# Reshaping an antibody Fv against a polyhydroxyalkanoic acid system protein

The starting design was an antibody Fv modelled against a polyhydroxyalkanoic acid system protein from Gammaproteobacteria.

Target: MSQISVERSHSLGLETARAKVGALAEKLTRDYGVECRWEGDTLQFSRTGVDGRIEVGEDKVRVDATLGFFFSALSSQIEHEIEKKLDKALQA

Starting design: VH: EVQLQESGPSLVKPSQTLSLTCSVTGVSITSGWWNWIRKFPGNKFEYMGYISSDGSTYYNPSLKSRISFTRDTSKNQFYLKLNSVTTEDTATYYCAIIEEGIWGAGTTVTVSS VL: DVVMTQSPVSLPVSLGDQASISCRSSQSLVLFFGVTLLHWFLQKPGQSPKLLIYKASNRFSGVPDRFSGSGSGTDFTFKISRVEAEDLGVYFCFQDYLNSYTFGGGTKLEIK

Predicted starting complex, target first:
């Protein structure tokens, strides 16, 4: 199994950042077939072979994910894509 | 090395709840994705769902109203409950780690009066 | 749900023959970076299923090189270059692309 951890600062505030992460969740469902669920300000996402969460704060967003065997070899590519999508989503 | 073993009743009456146990050795169930799959007579498989490393569950929508998964990390076991069974639930039930190609031996459950 | 259509249902062979099994999905199984979530299992009589090919074309650990998989998108082929007695059983394709994971109907590989 592989681990991914990505953190980004932002100046959007909690409500706006949460809305942008919600939009990202719709893409995750479409592109990876994951189930997404909010628990407070943390978005949980899961499918066989991929578990993770997106913690949304007033000035930071943190993504942690665990990859199973089918996805482990792609961990660098997936991490880079997460960074790219998160940078794009957190632009004001 | 890593082994999975299903256990539970071989005969269940219609309208009752089917309860199955998967016992895991060689790895902790607090890591990975723990699946239930069943095979009907006639070589037809159905994916039932999983319980993940942190206890989150996913259920096949066709079963969602009747099925639940739980676990006991101290016993390294995860469980299936299927409510209100009918003869159409007669199958061999497997627990599995799909990505590792590791399945239990399966347990055959007959639903009959 | 993604429907998996597998053919043939029964494939009688002589030992040493080539075997070819087809699986078609009702929608593309290709994810980001070209990852194709289509897998092939064998269930021999009285045994649990064994993973042979994962992500369309990758042989699982310990699987002989006479087994191969190919295809992308919706059309997939599993091949055995030279059938041995230990290869007899029922072969299944399986997709785990979307939340409703599904199996093909199976192909029984048997001696003529």

All complexes here were computed, and the binding outcomes are predictions from them, not measurements. Numbering is sequential along each chain. Binder residues are marked heavy or light, and all others belong to the target.

Heavy W33, heavy Y50 and light CDR-L3 gripped the target's strand and loop around R47 and T48, while heavy CDR-H2 lay beside D51. The helical F69, F70 and F71 sat among heavy E99 and several light-chain side chains. Light CDR-L1 reached across to Y32, L74, Q77 and I78. Each variant was built on, and compared with, the best design so far, the incumbent.

## Variant 1

With heavy D54->R + light L31->F, the binder was expected to bind more tightly. Heavy D54 had placed a negative charge close to D51. Arginine made a salt bridge there instead, and hydrogen-bonded to T66. In CDR-L1, light F31 kept the leucine's packing against Y32 and F71 and also reached R47. Charge relief and fuller packing were both plausible contributors, and the pair became the incumbent.

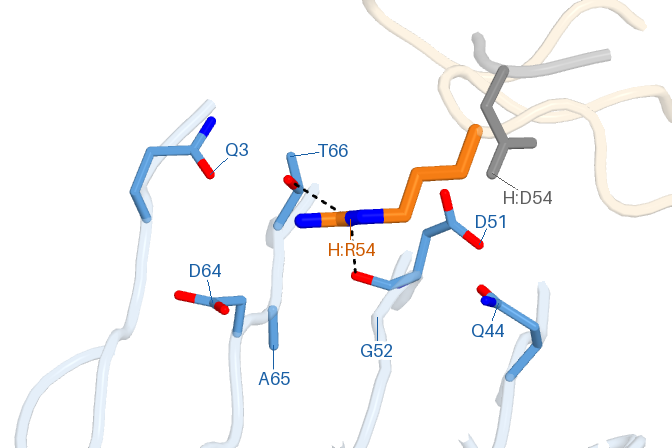
Heavy D54->R near target D51, G52 and T66, with the old side chain gray, the new one orange and target residues blue. Throughout, dashed lines are the polar contacts of just the one model drawn; the description keeps to bonds found in a majority of the models.

## Variant 2

The predicted effect of heavy R54->Y + light H39->V on binding was detrimental. Tyrosine only rested against D51, giving up the arginine's salt bridge and hydrogen bonds. In CDR-L1, light V39 still touched F70, but neighboring light L51 no longer did. Either site could have been responsible, and the incumbent stayed.

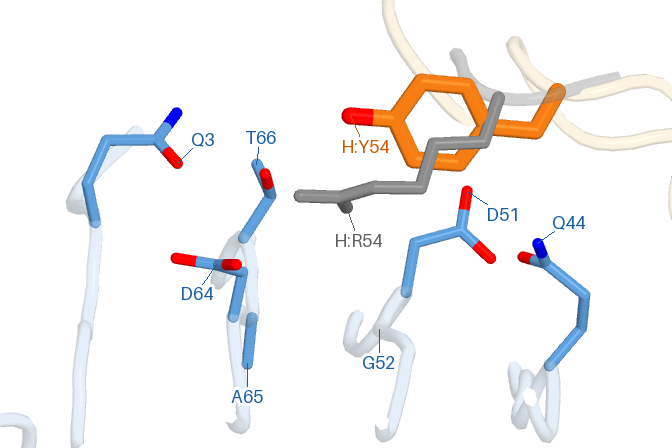
Heavy R54->Y with target D51, G52 and T66.

## Variant 3

The model suggested that heavy R54->I + light N99->G did not appreciably affect recognition of the target. Isoleucine kept only packing against D51. In CDR-L3, glycine lost the asparagine's contacts with G33 and R47 but hydrogen-bonded to T48 through its backbone. The incumbent stayed, although the tie suggested that the salt bridge was dispensable and that removing the original aspartate might have mattered more.

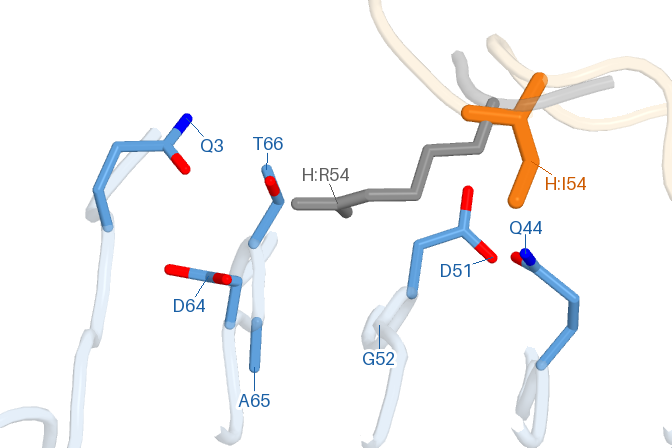
Heavy R54->I with target Q44, D51 and T66.

## Variant 4

Under light F31->Y + light D96->N, predicted affinity essentially did not move. The tyrosine kept the ring's packing and added hydrogen bonds to R47 and the Y32 backbone. In CDR-L3, light N96 retained the backbone bond to R47 and gained a bond to T48. Light N99 meanwhile lost contact with R47 and T48, possibly offsetting the gains. Neither replacement was kept.

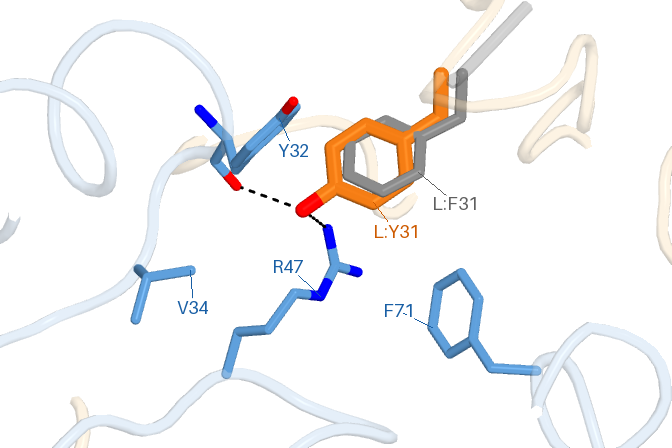
Light F31->Y among target Y32, R47 and F71.

## Variant 5

Heavy S31->R + heavy S53->P yielded a tighter predicted binder. In CDR-H1, the serine had only grazed M1, whereas the longer arginine lay against it. Heavy P53 traded a hydrogen bond to D51 for packing on that residue. Proline restricts the backbone and may have steadied CDR-H2, though its contribution could not be separated from the arginine's. Both entered the incumbent.

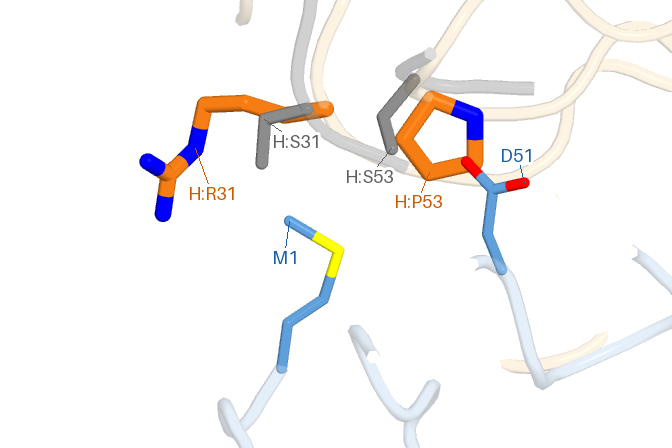
Heavy S53->P and heavy S31->R with target D51 and M1.

## Variant 6

With light F33->A + light N99->G, the binder was expected to bind less tightly. The CDR-L1 phenylalanine had covered L74 and the helix face formed by Q77, I78 and E81, while alanine scarcely reached Q77. Light G99 made no lasting contact. Since that glycine had been tolerated in variant 3, the missing ring was the likelier cause. The incumbent stood.

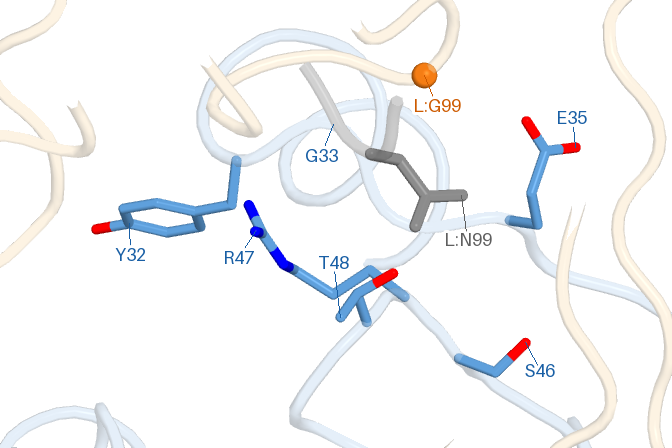
Light N99->G near target G33, R47 and T48.

## Variant 7

The computed effect of heavy R54->I + light F33->A was unfavorable. In this incumbent, heavy R54 packed along D51, G52 and R53 without a salt bridge, and isoleucine retained just the D51 contacts. Light A33 touched only Q77. Light F32 picked up E81, but this apparently could not make up for uncovering the hydrophobic L74 and I78. The pair was dropped.

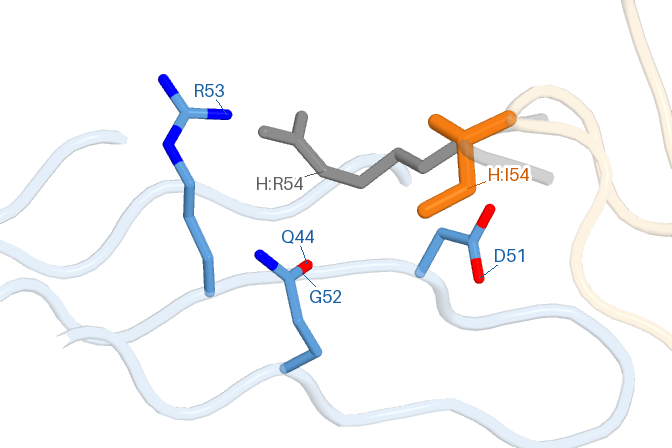
Heavy R54->I beside target D51, G52 and R53.

## Variant 8

The model suggested that heavy P53->K + light F32->W hindered recognition. Lysine still packed against D51 and added a hydrogen bond to T66, while tryptophan added one to the Y32 it already touched. However, heavy R31, heavy S52 and heavy R54 each lost a contact. Removing the proline may have unsettled these loops, though the bulkier tryptophan could also have been costly. The incumbent held.

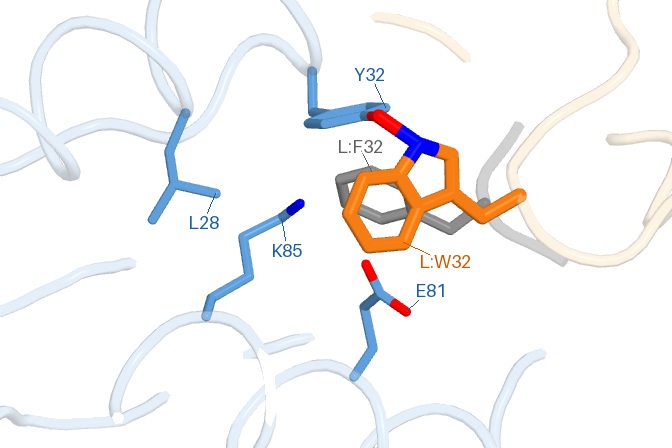
Light F32->W near target L28, Y32 and E81.

## Variant 9

Under heavy R54->I + light N99->P, predicted affinity moved sharply downward. Isoleucine again kept only the D51 contacts. Light P99 rested against G33, without the asparagine's backbone-directed bonds to G33 and T48 or its packing on R47. Glycine had been tolerated here alongside the same isoleucine, so proline's rigidity and missing backbone NH were the likelier problem. Neither was carried forward.

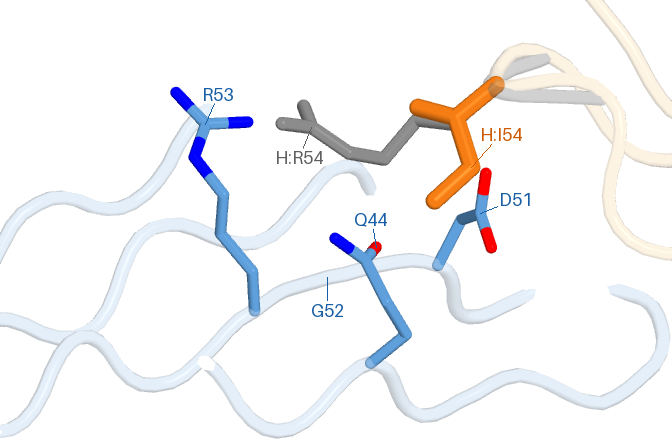
Heavy R54->I with target Q44, D51 and G52.

## Variant 10

Heavy S56->D + light L98->I yielded a looser predicted binder. The CDR-H2 serine had made little contact. Aspartate formed a salt bridge with R37 but also put negative charge near D51 again, which may have outweighed it. In CDR-L3, light I98 packed against Y32 and G33, which leucine had hardly done, while light N99 lost its bond to G33. The incumbent remained.

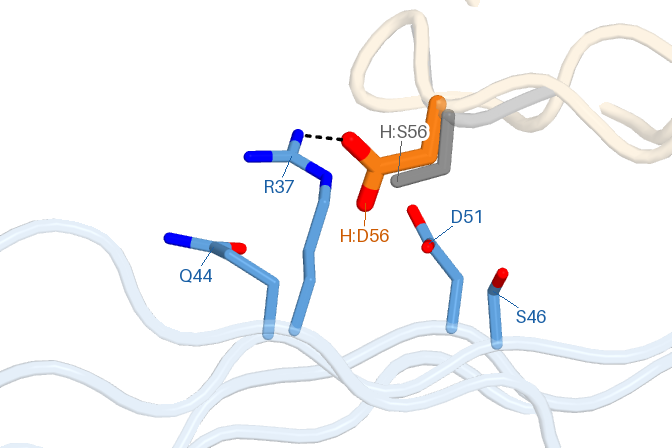
Heavy S56->D near target R37, S46 and D51.

## Variant 11

With light K55->R + light L98->R, the binder was expected to bind more weakly. In CDR-L2, arginine reproduced the lysine's packing and hydrogen bond at F70. Light R98 reached the D31 backbone, where leucine had only brushed G33. These contacts did not explain the decline, and both replacements were discarded.

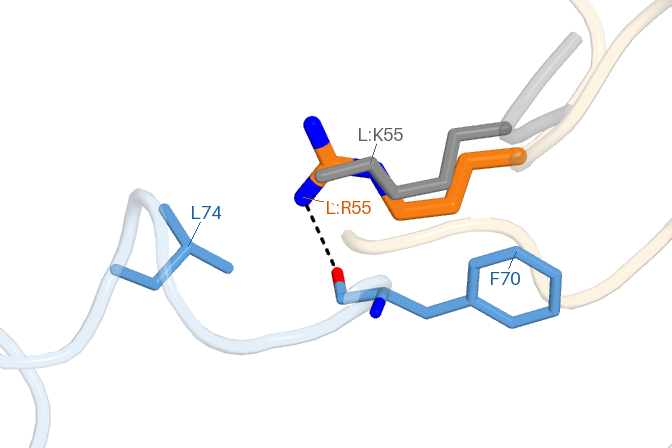
Light K55->R with target F70 and L74.

## Variant 12

The predicted effect of heavy Y58->M + heavy E99->K was severely detrimental. In CDR-H3, the glutamate had accepted a hydrogen bond from the F69 backbone at the start of a helix, where negative charge is generally favorable. Lysine lost that bond and, although it bonded to T48, brought positive charge close to R47. Methionine largely gave up the CDR-H2 tyrosine's packing on E35, and light-chain contacts with F71 and L74 also disappeared. The charge reversal was a strong suspect but was not tested alone. The incumbent stayed.

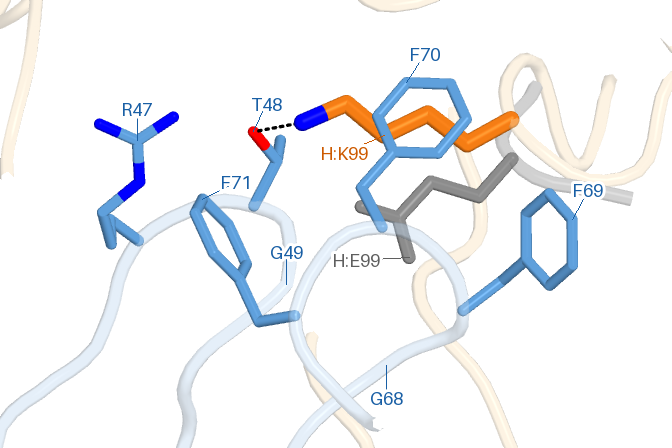
Heavy E99->K among target R47, T48, F69 and F70.

## Variant 13

The model suggested that light D96->S + light N99->G left recognition about the same. Serine lost the aspartate's salt bridge to R47 and its bond to T48, but kept the backbone bond to R47. Glycine merely skimmed the asparagine's former partners. This part of CDR-L3 therefore seemed to rely more on its backbone than on these side chains. The incumbent was retained.

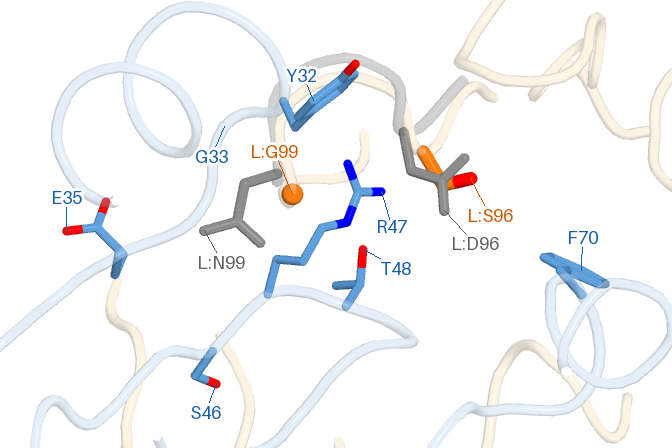
Light N99->G and light D96->S near target G33, R47 and T48.

## Variant 14

Under heavy P53->R + light L98->Q, predicted affinity moved downward. The arginine formed a salt bridge with D51 and a hydrogen bond to T66, but heavy S52 lost its hold on D51 and heavy W33 lost L67. Glutamine, like the leucine before it, hardly met the target. As in variant 8, a long basic residue in place of proline seemed to disturb its neighbors. The pair was not kept.

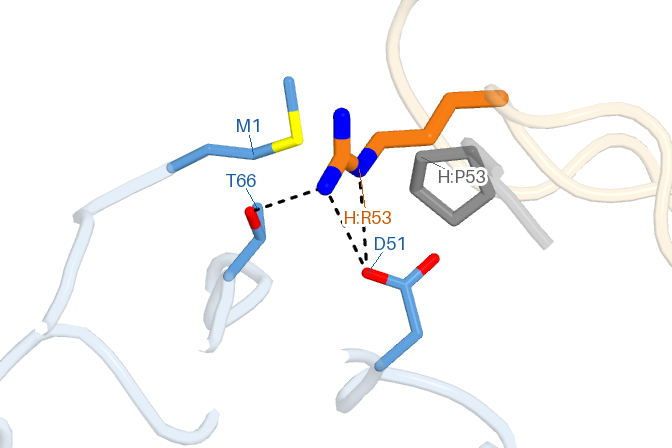
Heavy P53->R with target M1, D51 and T66.

## Variant 15

Heavy R54->I + light F33->N yielded a much looser predicted binder. Isoleucine again held only D51. Asparagine touched Q77 but abandoned L74, I78 and E81, and CDR-L3 lost some contact with R47. A small polar side chain probably suited this partly hydrophobic patch even less than alanine had. The incumbent stood.

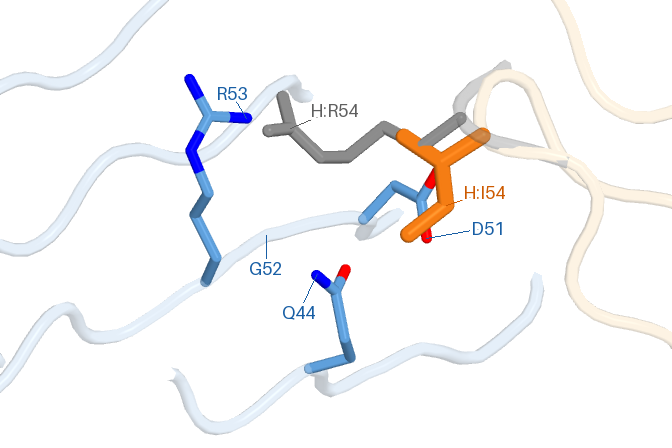
Heavy R54->I alongside target D51, G52 and R53.

## Variant 16

With light F32->P + light L98->Q, the binder was expected to bind more tightly. Proline packed against Y32 as phenylalanine had, and glutamine made no persistent contact. Light F31 lost R47 and light N99 lost its G33 bond, so the contacts did not explain the gain. Proline may have helped shape CDR-L1, but neither replacement was tested alone. The pair became the incumbent.

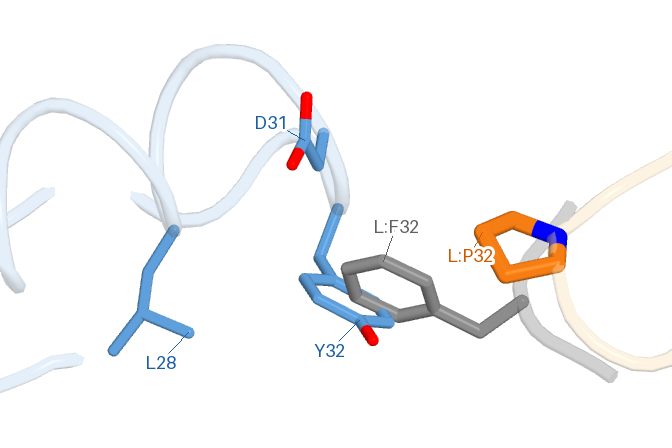
Light F32->P near target L28, D31 and Y32.

## The overall best

Variant 16 was the best design, predicted to bind far better than the start and modelled with a confident interface. It carried heavy S31->R + heavy S53->P + heavy D54->R + light L31->F + light F32->P + light L98->Q.

Final design: VH: EVQLQESGPSLVKPSQTLSLTCSVTGVSITRGWWNWIRKFPGNKFEYMGYISPRGSTYYNPSLKSRISFTRDTSKNQFYLKLNSVTTEDTATYYCAIIEEGIWGAGTTVTVSS VL: DVVMTQSPVSLPVSLGDQASISCRSSQSLVFPFGVTLLHWFLQKPGQSPKLLIYKASNRFSGVPDRFSGSGSGTDFTFKISRVEAEDLGVYFCFQDYQNSYTFGGGTKLEIK

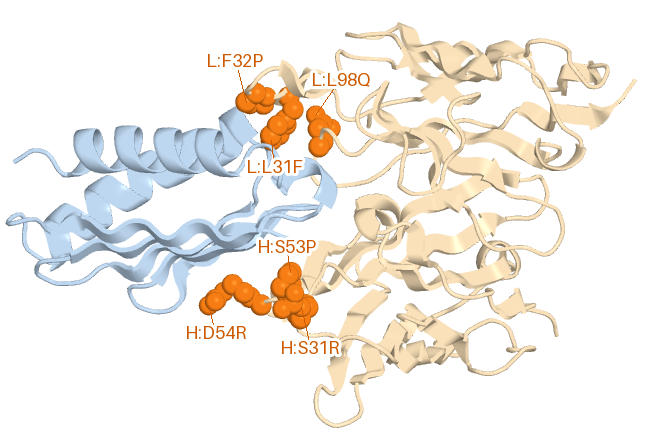
The whole final complex, with the target pale blue, the binder pale orange and side chains that differ from the start as orange spheres.

## What this target wants from a binder

The predictions favored broad hydrophobic coverage, with light F33 across L74, Q77, I78 and E81, and an aromatic ring at light 31 against Y32 and F71. Light H39, light Y54, light K55 and light F60 surrounded F69 and F70, whose backbone suited the acidic heavy E99. Heavy W33 and heavy Y50 held the stretch around R47 throughout, though neither was varied.

Beside D51, the predictions favored proline at heavy 53 and a non-acidic residue at heavy 54, where arginine was kept and isoleucine tied in one pairing. Proline at light 32 and arginine at heavy 31 also belonged to improving pairs. Light 96 and light 99 tolerated small side chains, apparently because the CDR-L3 backbone did much of the work.

Judging from these paired replacements, the things to avoid were acids near D51, lysine at heavy 99, long basic residues at heavy 53, small or polar residues at light 33, and proline at light 99. An added salt bridge or hydrogen bond was a poor guide to predicted affinity when neighboring contacts were lost along the way.